Side-chain replacements in a minibinder against a response regulator receiver domain

The target is a response regulator receiver domain-containing protein from Burkholderiaceae.

Target sequence: MDPFAPAPKVTVWRMPRPASLQNHLLMIADDDQLACQSAAQVLRLAGFEVLTAYSGQEALRLARAAQPAVAILDLSMRIGNGWDTATTLRDEAQEMLLIAHTGFSTHSEWQRAESCGFDAYFVKPCDHDRLIGLIREFLGSCPRANSD

Starting binder sequence: NPPGSMSFEEIKRIAKAKMASLGLEVTDEEIREVSDLFPENKKHRALPHMLDILIYIGKEKAREAAQ

The two are predicted to dock like this:
């Protein structure tokens, strides 16, 4: 129980099981705009529709407006509210797949992310194959509400 | 070149070297398309992100070739 021990590189605590999804839209939130654009481009090349947010406030606004099925959030956003953003996103969207993708690499940060309601935790640099696989598994297990 | 920029030839040389070290293929067109995602004045800072995207592209091409 060393709070400074390294977190695992990839953790999946749970996968939400909504009866249906309104969309298969992804959102990435990271205040490092170059990193955000890069991660979004990888996901777009993998076939996803992706919205980008560069602050916690923008992430909340987009989540409320677009109701993405998946949100990927960097907890180290410089404005200091990545944790508050995560808590609010979880509270407002219980069935969204909420993923941390962050440079925070200690056990205590990893533990805090589980407590905030994250479903999965990816330490940067990203294992893209595992991230894409997780998202595909989640989206593939849920029918879209407006099909049929 | 202006501060923060890189020539396409320099980006290409670095990208080809990195991809070769990983045993991955990349085309000049792919390098240019990825480079064009980032503003000219931020090319130097964007280079690691360009490489990240190119590595993904190269891995996908390798998977399809193995099918």
């Amino acid at each position: 129980m060393d709070p400074f021990a390294p977190a695992p590189k990839v953790t999946v605590w749970r996968m939400p099981r909504p009866a249906s999804l309104q969309n298969h839209l992804l959102m990435i939130a990271d205040d490092d705009q170059l990193a955000c654009q890069s991660a979004a481009q990888v996901l777009r090349l993998a076939g996803f529709e992706v919205l980008t947010a560069y602050s916690g406030q923008e992430a909340l606004r987009l989540a409320r407006a677009a109701q993405p099925a998946v949100a990927i959030l960097d907890l180290s956003m410089r404005i200091g509210n990545g944790w508050d953003t995560a808590t609010t996103l979880r509270d407002e969207a219980q069935e969204m797949l909420l993923i941390a993708h962050t440079g925070f690499s200690t056990h205590s940060e990893w533990q805090r992310a589980e407590s905030c309601g994250f479903d999965a935790y990816f330490v940067k640099p990203c294992d893209h194959d595992r991230l894409i696989g997780l998202i595909r598994e989640f989206l593939g297990s849920c029918p879209r509400a407006n099909s049929d | 070149n202006p501060p923060g920029s890189m020539s396409f030839e320099e980006i290409k040389r670095i990208a080809k070297a990195k991809m070769a070290s990983l045993g991955l293929e990349v085309t000049d067109e792919e390098i240019r398309e990825v480079s064009d995602l980032f503003p000219e004045n931020k090319k130097h800072r964007a280079l690691p992100h360009m490489l990240d995207i190119l590595i993904y592209i190269g891995k996908e091409k390798a998977r399809e070739a193995a099918q």

Every structure and binding outcome described here comes from computation rather than experiment.

1. The binder takes R to L at position 45 and I to D at position 53, both in helix 3. The predicted verdict is strongly detrimental. In the starting design, R45 rests on target L34 and I53 on target S38 and Q41. The variant has no reliable placement, so its contacts cannot be read, but partly burying a carboxylate at 53 is a plausible cost.

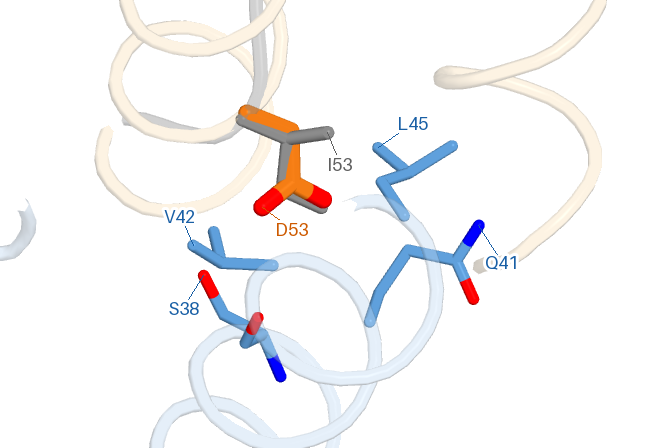
I to D at binder position 53, overlaid on the earlier design's pose, with the old side chain gray, the new one orange and target S38, Q41, V42 and L45 blue. Here and below, any dashes link polar atoms that lie close in one sampled model; the text follows the consensus of the predictions, so the two can differ.

2. R to L at position 45 is now paired with R to N at position 63, further along helix 3. Predicted affinity is compromised. L45 of the binder only grazes target L34, and N63 loses the salt bridge that arginine makes with target D129. Binder F38 gains contact with target S38, apparently too little to compensate. Either lost arginine could matter, and the starting design stays.

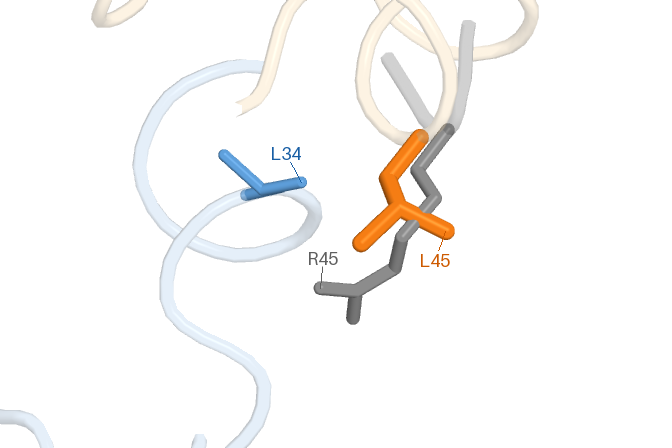
R to L at binder position 45, beside target L34.

3. Helix 3 receives H to W at position 49 and Y to I at position 56. The pair is expected to make the binder much less potent. H49 ordinarily lies against target L34, A35 and S38, while Y56 covers the hydrophobic patch of target V42, L45 and I132. No dependable complex emerges. Tryptophan may crowd the first site, or isoleucine may underfill the second.

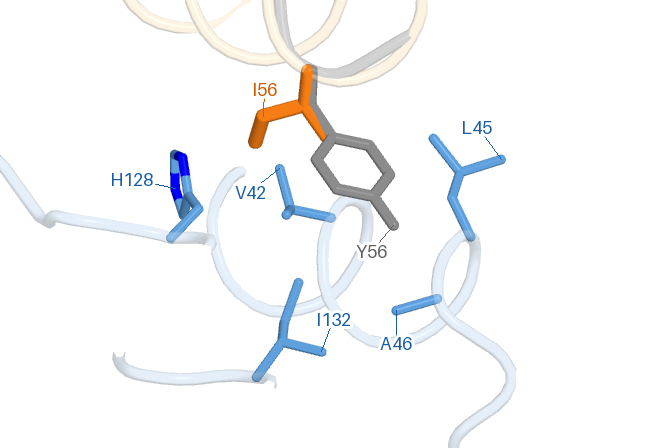
Y to I at binder position 56, overlaid on the earlier pose, with target V42, L45, H128 and I132.

4. The replacements are K to L at position 42, in a loop, and I to T at position 53. What they do to predicted binding is reduce it sharply. K42 only brushes target L34, so suspicion falls more on position 53, where threonine offers target S38 and Q41 less nonpolar surface. That remains a guess, since the variant cannot be placed with confidence.

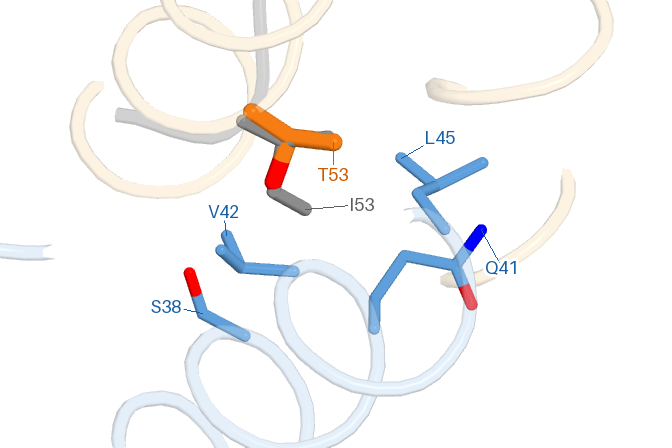
I to T at binder position 53, with target S38, Q41, V42 and L45.

5. Next come I to N at position 53 and Y to F at position 56. The computed verdict is detrimental. N53 hydrogen bonds to target S38 and still lies against target Q41, while F56 keeps tyrosine's packing and adds target H128. Binder F38, K42 and D52 also gain contacts, so the contacts do not explain the loss. Perhaps the new bonds fail to repay stripping water from the amide.

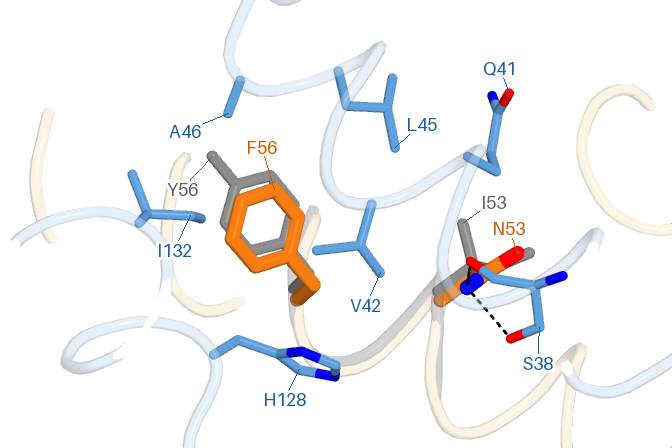
Y to F at binder position 56 and I to N at 53, with target S38, Q41, V42, L45, H128 and I132.

6. This trial combines L to H at position 37, in helix 2, with D to I at position 52, in helix 3. Predicted affinity is essentially unaltered. H37 retains leucine's contact with target Q41 and adds a hydrogen bond to it, while I52, like the aspartate, only skims the target. Binder H49 loses its backbone hydrogen bond to target S38, so small effects may cancel. Neither replacement is kept.

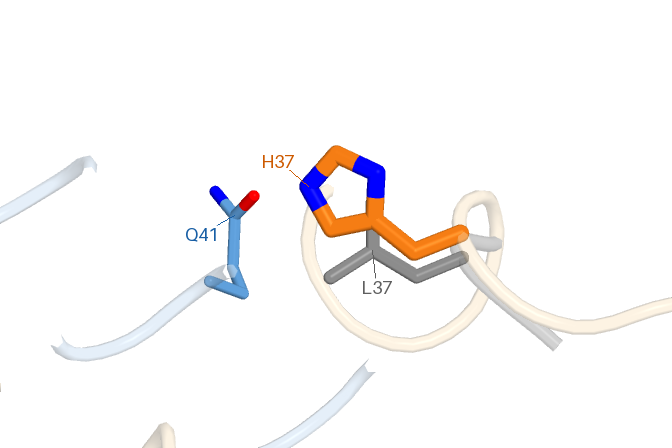
L to H at binder position 37, beside target Q41.

7. The binder takes F to L at position 38, in a loop, and I to R at position 53. These are predicted to leave it far less potent. F38 normally leans on target L34, and I53 on target S38 and Q41, but the variant finds no convincing pose. A long, charged arginine may fit poorly between the helices, though losing the ring at 38 could contribute.

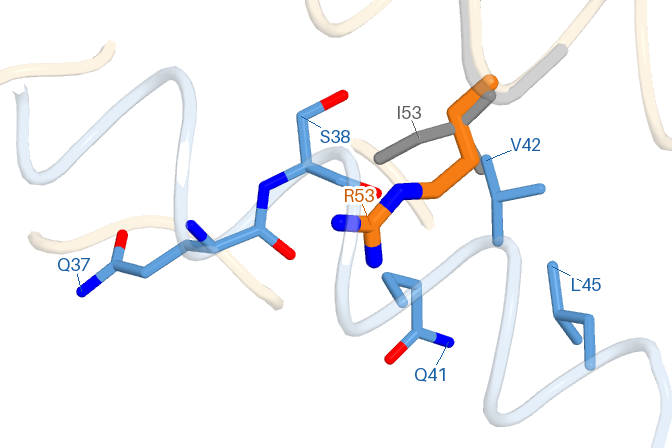
I to R at binder position 53, overlaid on the earlier pose, with target Q37, S38, Q41, V42 and L45.

8. The replacements are H to Y at position 49 and Y to F at position 56. What they do to modelled binding is improve it. Y49 preserves histidine's contacts and reaches target D32 with a new hydrogen bond. F56 covers target V42, L45 and I132 without a hydroxyl, and binder K42 settles onto target L34. The bond to D32 is an attractive explanation, but neither replacement is tested alone. Both carry forward in the best design so far.

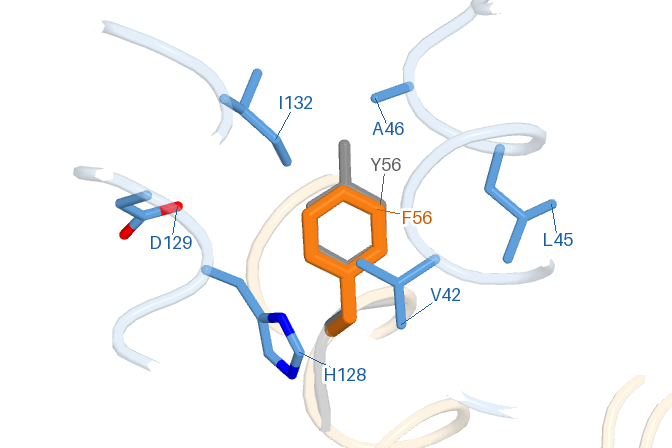
Y to F at binder position 56, with target V42, L45, H128 and I132.

9. Next come F to Y at position 38 and Y to R at position 49. The predicted verdict is severely detrimental. Both original rings touch target L34, and the variant has no trustworthy pose. Arginine might seem a natural partner for target D32, but it probably cannot reproduce the ring's fit against target L34, A35 and S38. The added hydroxyl at 38 may also cost something.

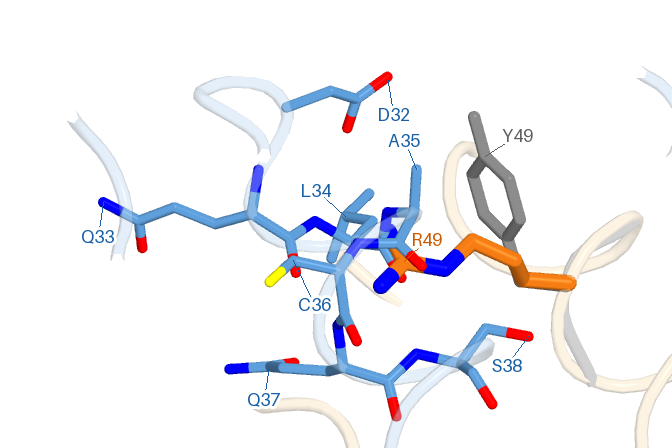
Y to R at binder position 49, overlaid on the earlier pose, with target D32, L34, A35 and S38.

10. This trial combines Y to Q at position 49 with F to M at position 56. Computed affinity is badly compromised. Glutamine can hydrogen bond and methionine is hydrophobic, yet the binder no longer has a well-defined placement. The likely lesson is that the surfaces around target L34 and V42, one or both, prefer a broad, rigid ring to a flexible chain.

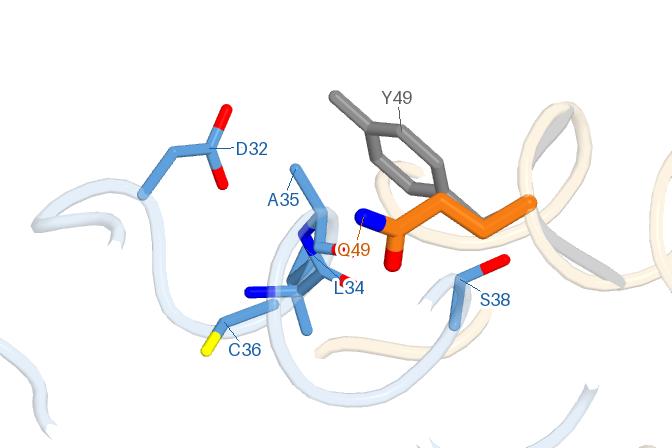
Y to Q at binder position 49, overlaid on the earlier pose, with target D32, L34, A35 and S38.

11. Helix 3 receives I to L at position 53 and R to N at position 63. The binder is expected to be less potent than the best design so far. L53 keeps target S38 and Q41 and adds V42, and binder F56 reaches target H128. However, the salt bridge to target D129 disappears, as does binder Y49's backbone hydrogen bond to target S38. The replacement shared with trial 2 points toward R63 being useful, without isolating it.

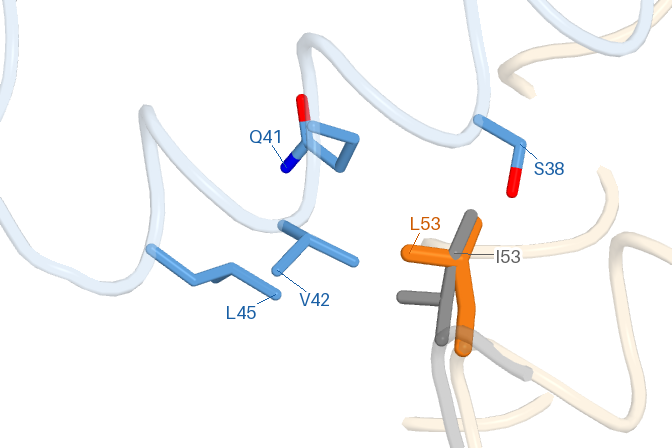
I to L at binder position 53, with target S38, Q41, V42 and L45.

12. The replacements are K to E at position 42 and E to Q at position 60, the latter in helix 3. Their predicted effect is to improve binding. Q60 makes no steady contact here but removes a negative charge near target D129. E42 still touches target L34, although binder A46 no longer does, and binder R45 gains a salt bridge to target D32. Better electrostatics at either end could be responsible, and both replacements are kept.

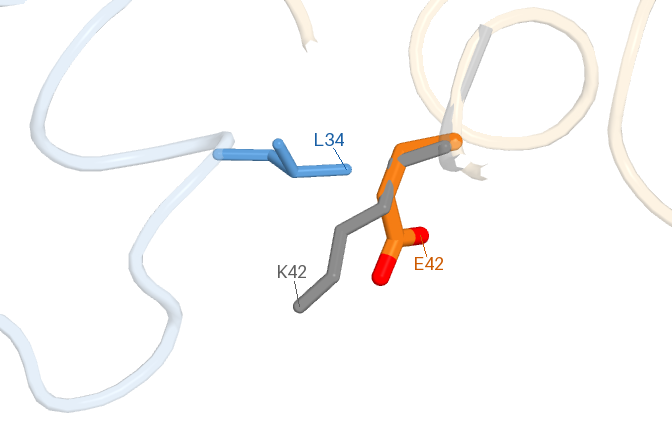
K to E at binder position 42, beside target L34.

13. The binder takes L to M at position 37 and I to L at position 57, in helices 2 and 3. The computed verdict is beneficial. M37 lies against target Q41 and L57 against target L45, just as their predecessors do, so the contacts offer no explanation. A subtly better fit is possible. This becomes the best design so far.

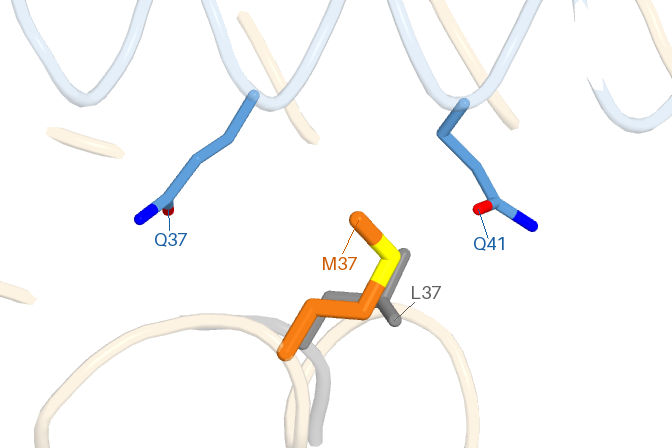
L to M at binder position 37, with target Q37 and Q41.

14. Next come F to V at position 38 and F to K at position 56. Predicted affinity falls steeply. In the best design so far, F38 touches target L34 and F56 spans target V42, L45, H128 and I132. The variant cannot be positioned reliably. Lysine would bring a charge into a largely nonpolar patch, while valine would shorten the loop's reach.

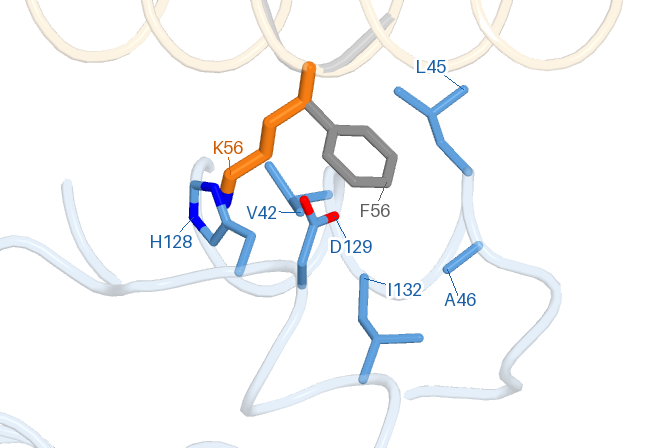
F to K at binder position 56, overlaid on the earlier pose, with target V42, L45, H128, D129 and I132.

15. This trial combines F to W at position 38 with F to V at position 56. The pair is predicted to make the binder much less potent. W38 reaches target S38 as well as L34, but V56 holds only target V42 and H128, giving up L45 and I132. Binder E42 also leaves target L34. New contacts from binder D52 to target H128 and binder K59 to target D129 seem unable to offset the lost packing.

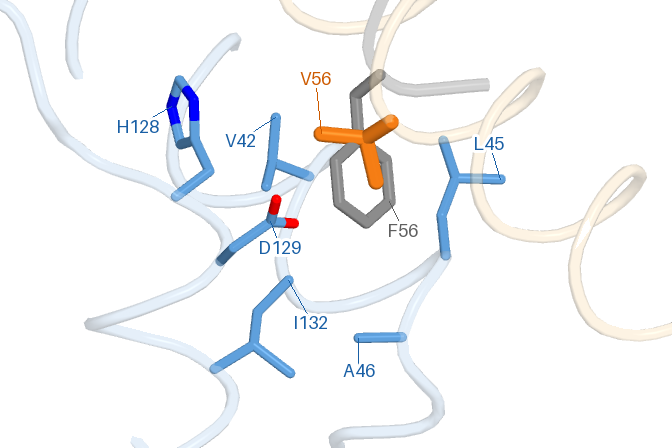
F to V at binder position 56, with target V42, L45, H128 and I132.

16. The replacements are E to I at position 42 and D to H at position 52. What they do to computed binding is reduce it greatly. E42 rests on target L34 and D52 hardly reaches target S38 and H128, so these modest contacts do not explain why the variant lacks a credible pose. Removing two acidic groups might disturb the binder's own charge balance.

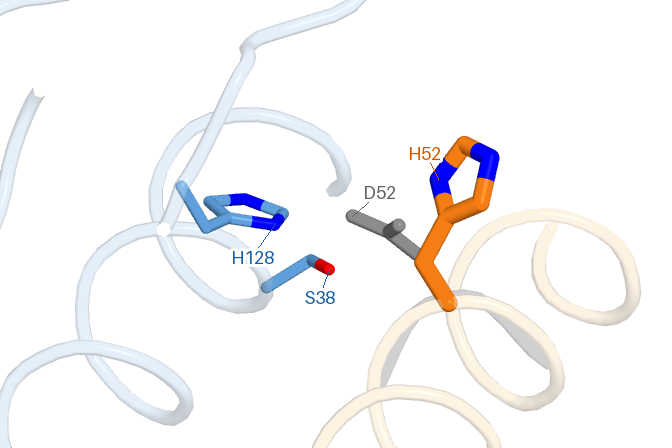
D to H at binder position 52, with target S38 and H128.

17. Helix 3 receives R to I at position 45 and D to E at position 52. The predicted verdict is detrimental. The longer E52 now hydrogen bonds to target S38 and H128. I45 stays against target L34 but cannot form arginine's salt bridge to target D32, and binder E42 loses its hold on L34. Those losses plausibly outweigh the new bonds.

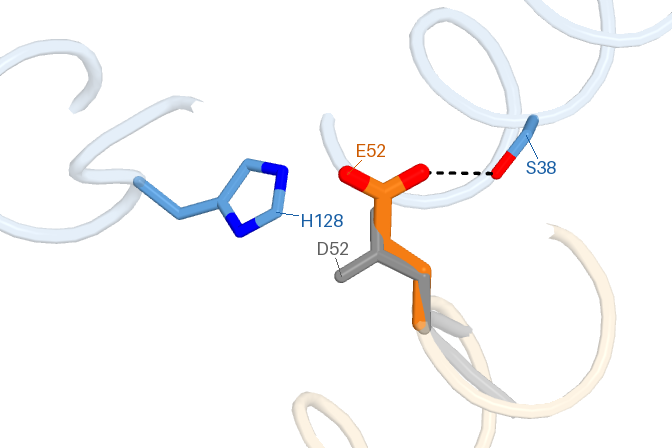
D to E at binder position 52, with target S38 and H128.

18. The binder takes F to V at position 56 and R to H at position 63. Modelled affinity is heavily compromised. Valine again lets go of target L45 and I132, and H63 does not maintain the link to target D129, though binder D52 gains contact with target H128. Valine gives the same packing loss here as in trial 15, which suggests that it is too small.

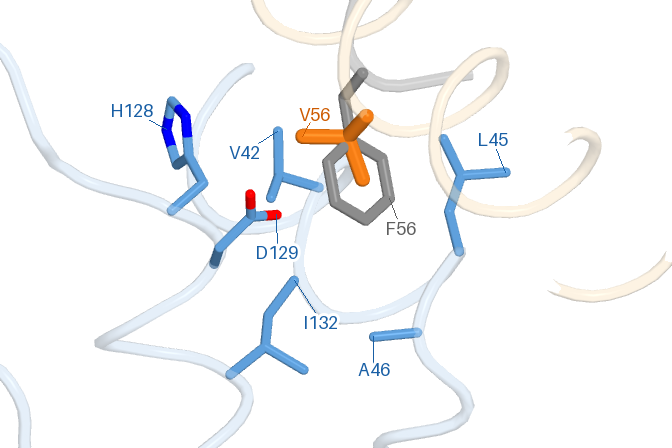
F to V at binder position 56, with target V42, L45, H128, D129 and I132.

19. Next come F to S at position 56 and L to I at position 57. These are expected to leave the binder far less potent. S56 touches only target V42, while I57 remains on target L45. Binder Q60 loses a hydrogen bond to the backbone of target L45, present in the best design so far. Binder K59 takes over from R63 at target D129, and binder D52 meets target H128. The uncovered hydrophobic patch is the likeliest cause.

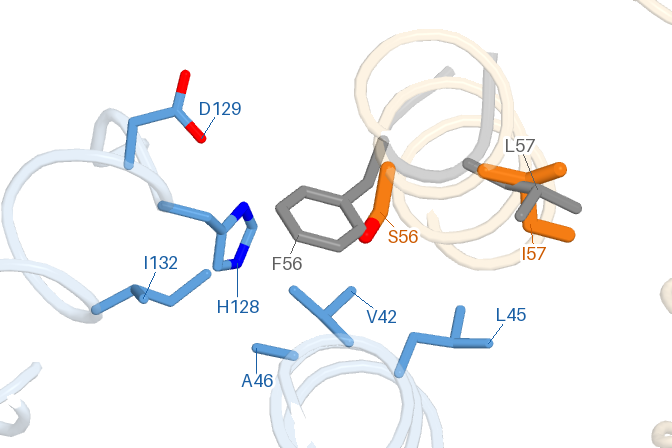
F to S at binder position 56 and L to I at 57, with target V42, L45, H128 and I132.

The overall best design comes from trial 13 and is predicted to bind far better than the start, with a confidently modelled interface. It carries M37, E42, Y49, F56, L57 and Q60.

Final binder sequence: NPPGSMSFEEIKRIAKAKMASLGLEVTDEEIREVSDMFPENEKHRALPYMLDILIFLGKQKAREAAQ

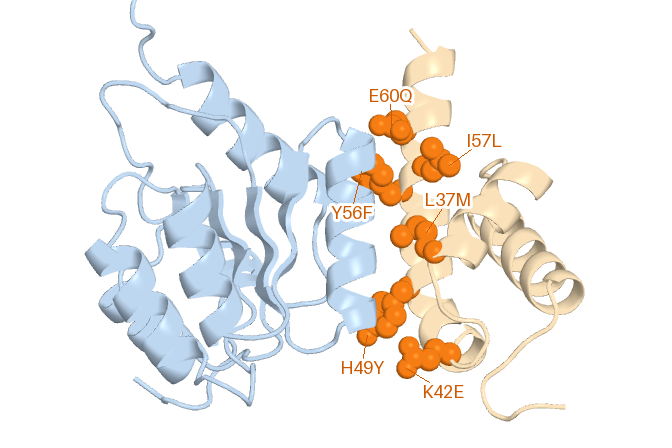
The whole final complex, with the target pale blue, the binder pale orange and the side chains that differ from the start as orange spheres.

The predictions favor an interface carried by binder helix 3, especially positions 49, 53 and 56. They favor tyrosine at 49, lying across target L34, A35 and S38 and hydrogen bonding to D32; isoleucine at 53, against target S38 and Q41; and phenylalanine at 56, spanning target V42, L45, H128 and I132. Around this core, binder M37, F38 and L57 supply packing against target Q41, L34 and L45, respectively.

At the ends of the interface, they favor arginines at binder positions 45 and 63 to pair with target D32 and D129, and a neutral Q60 together with E42. Because replacements come in pairs, these individual preferences are inferences. The predictions argue against polar or charged residues at 53, small or charged residues at 56, and flexible chains in place of the rings at 49 and 56. They also give no reason to trade core packing or either salt bridge for extra hydrogen bonds.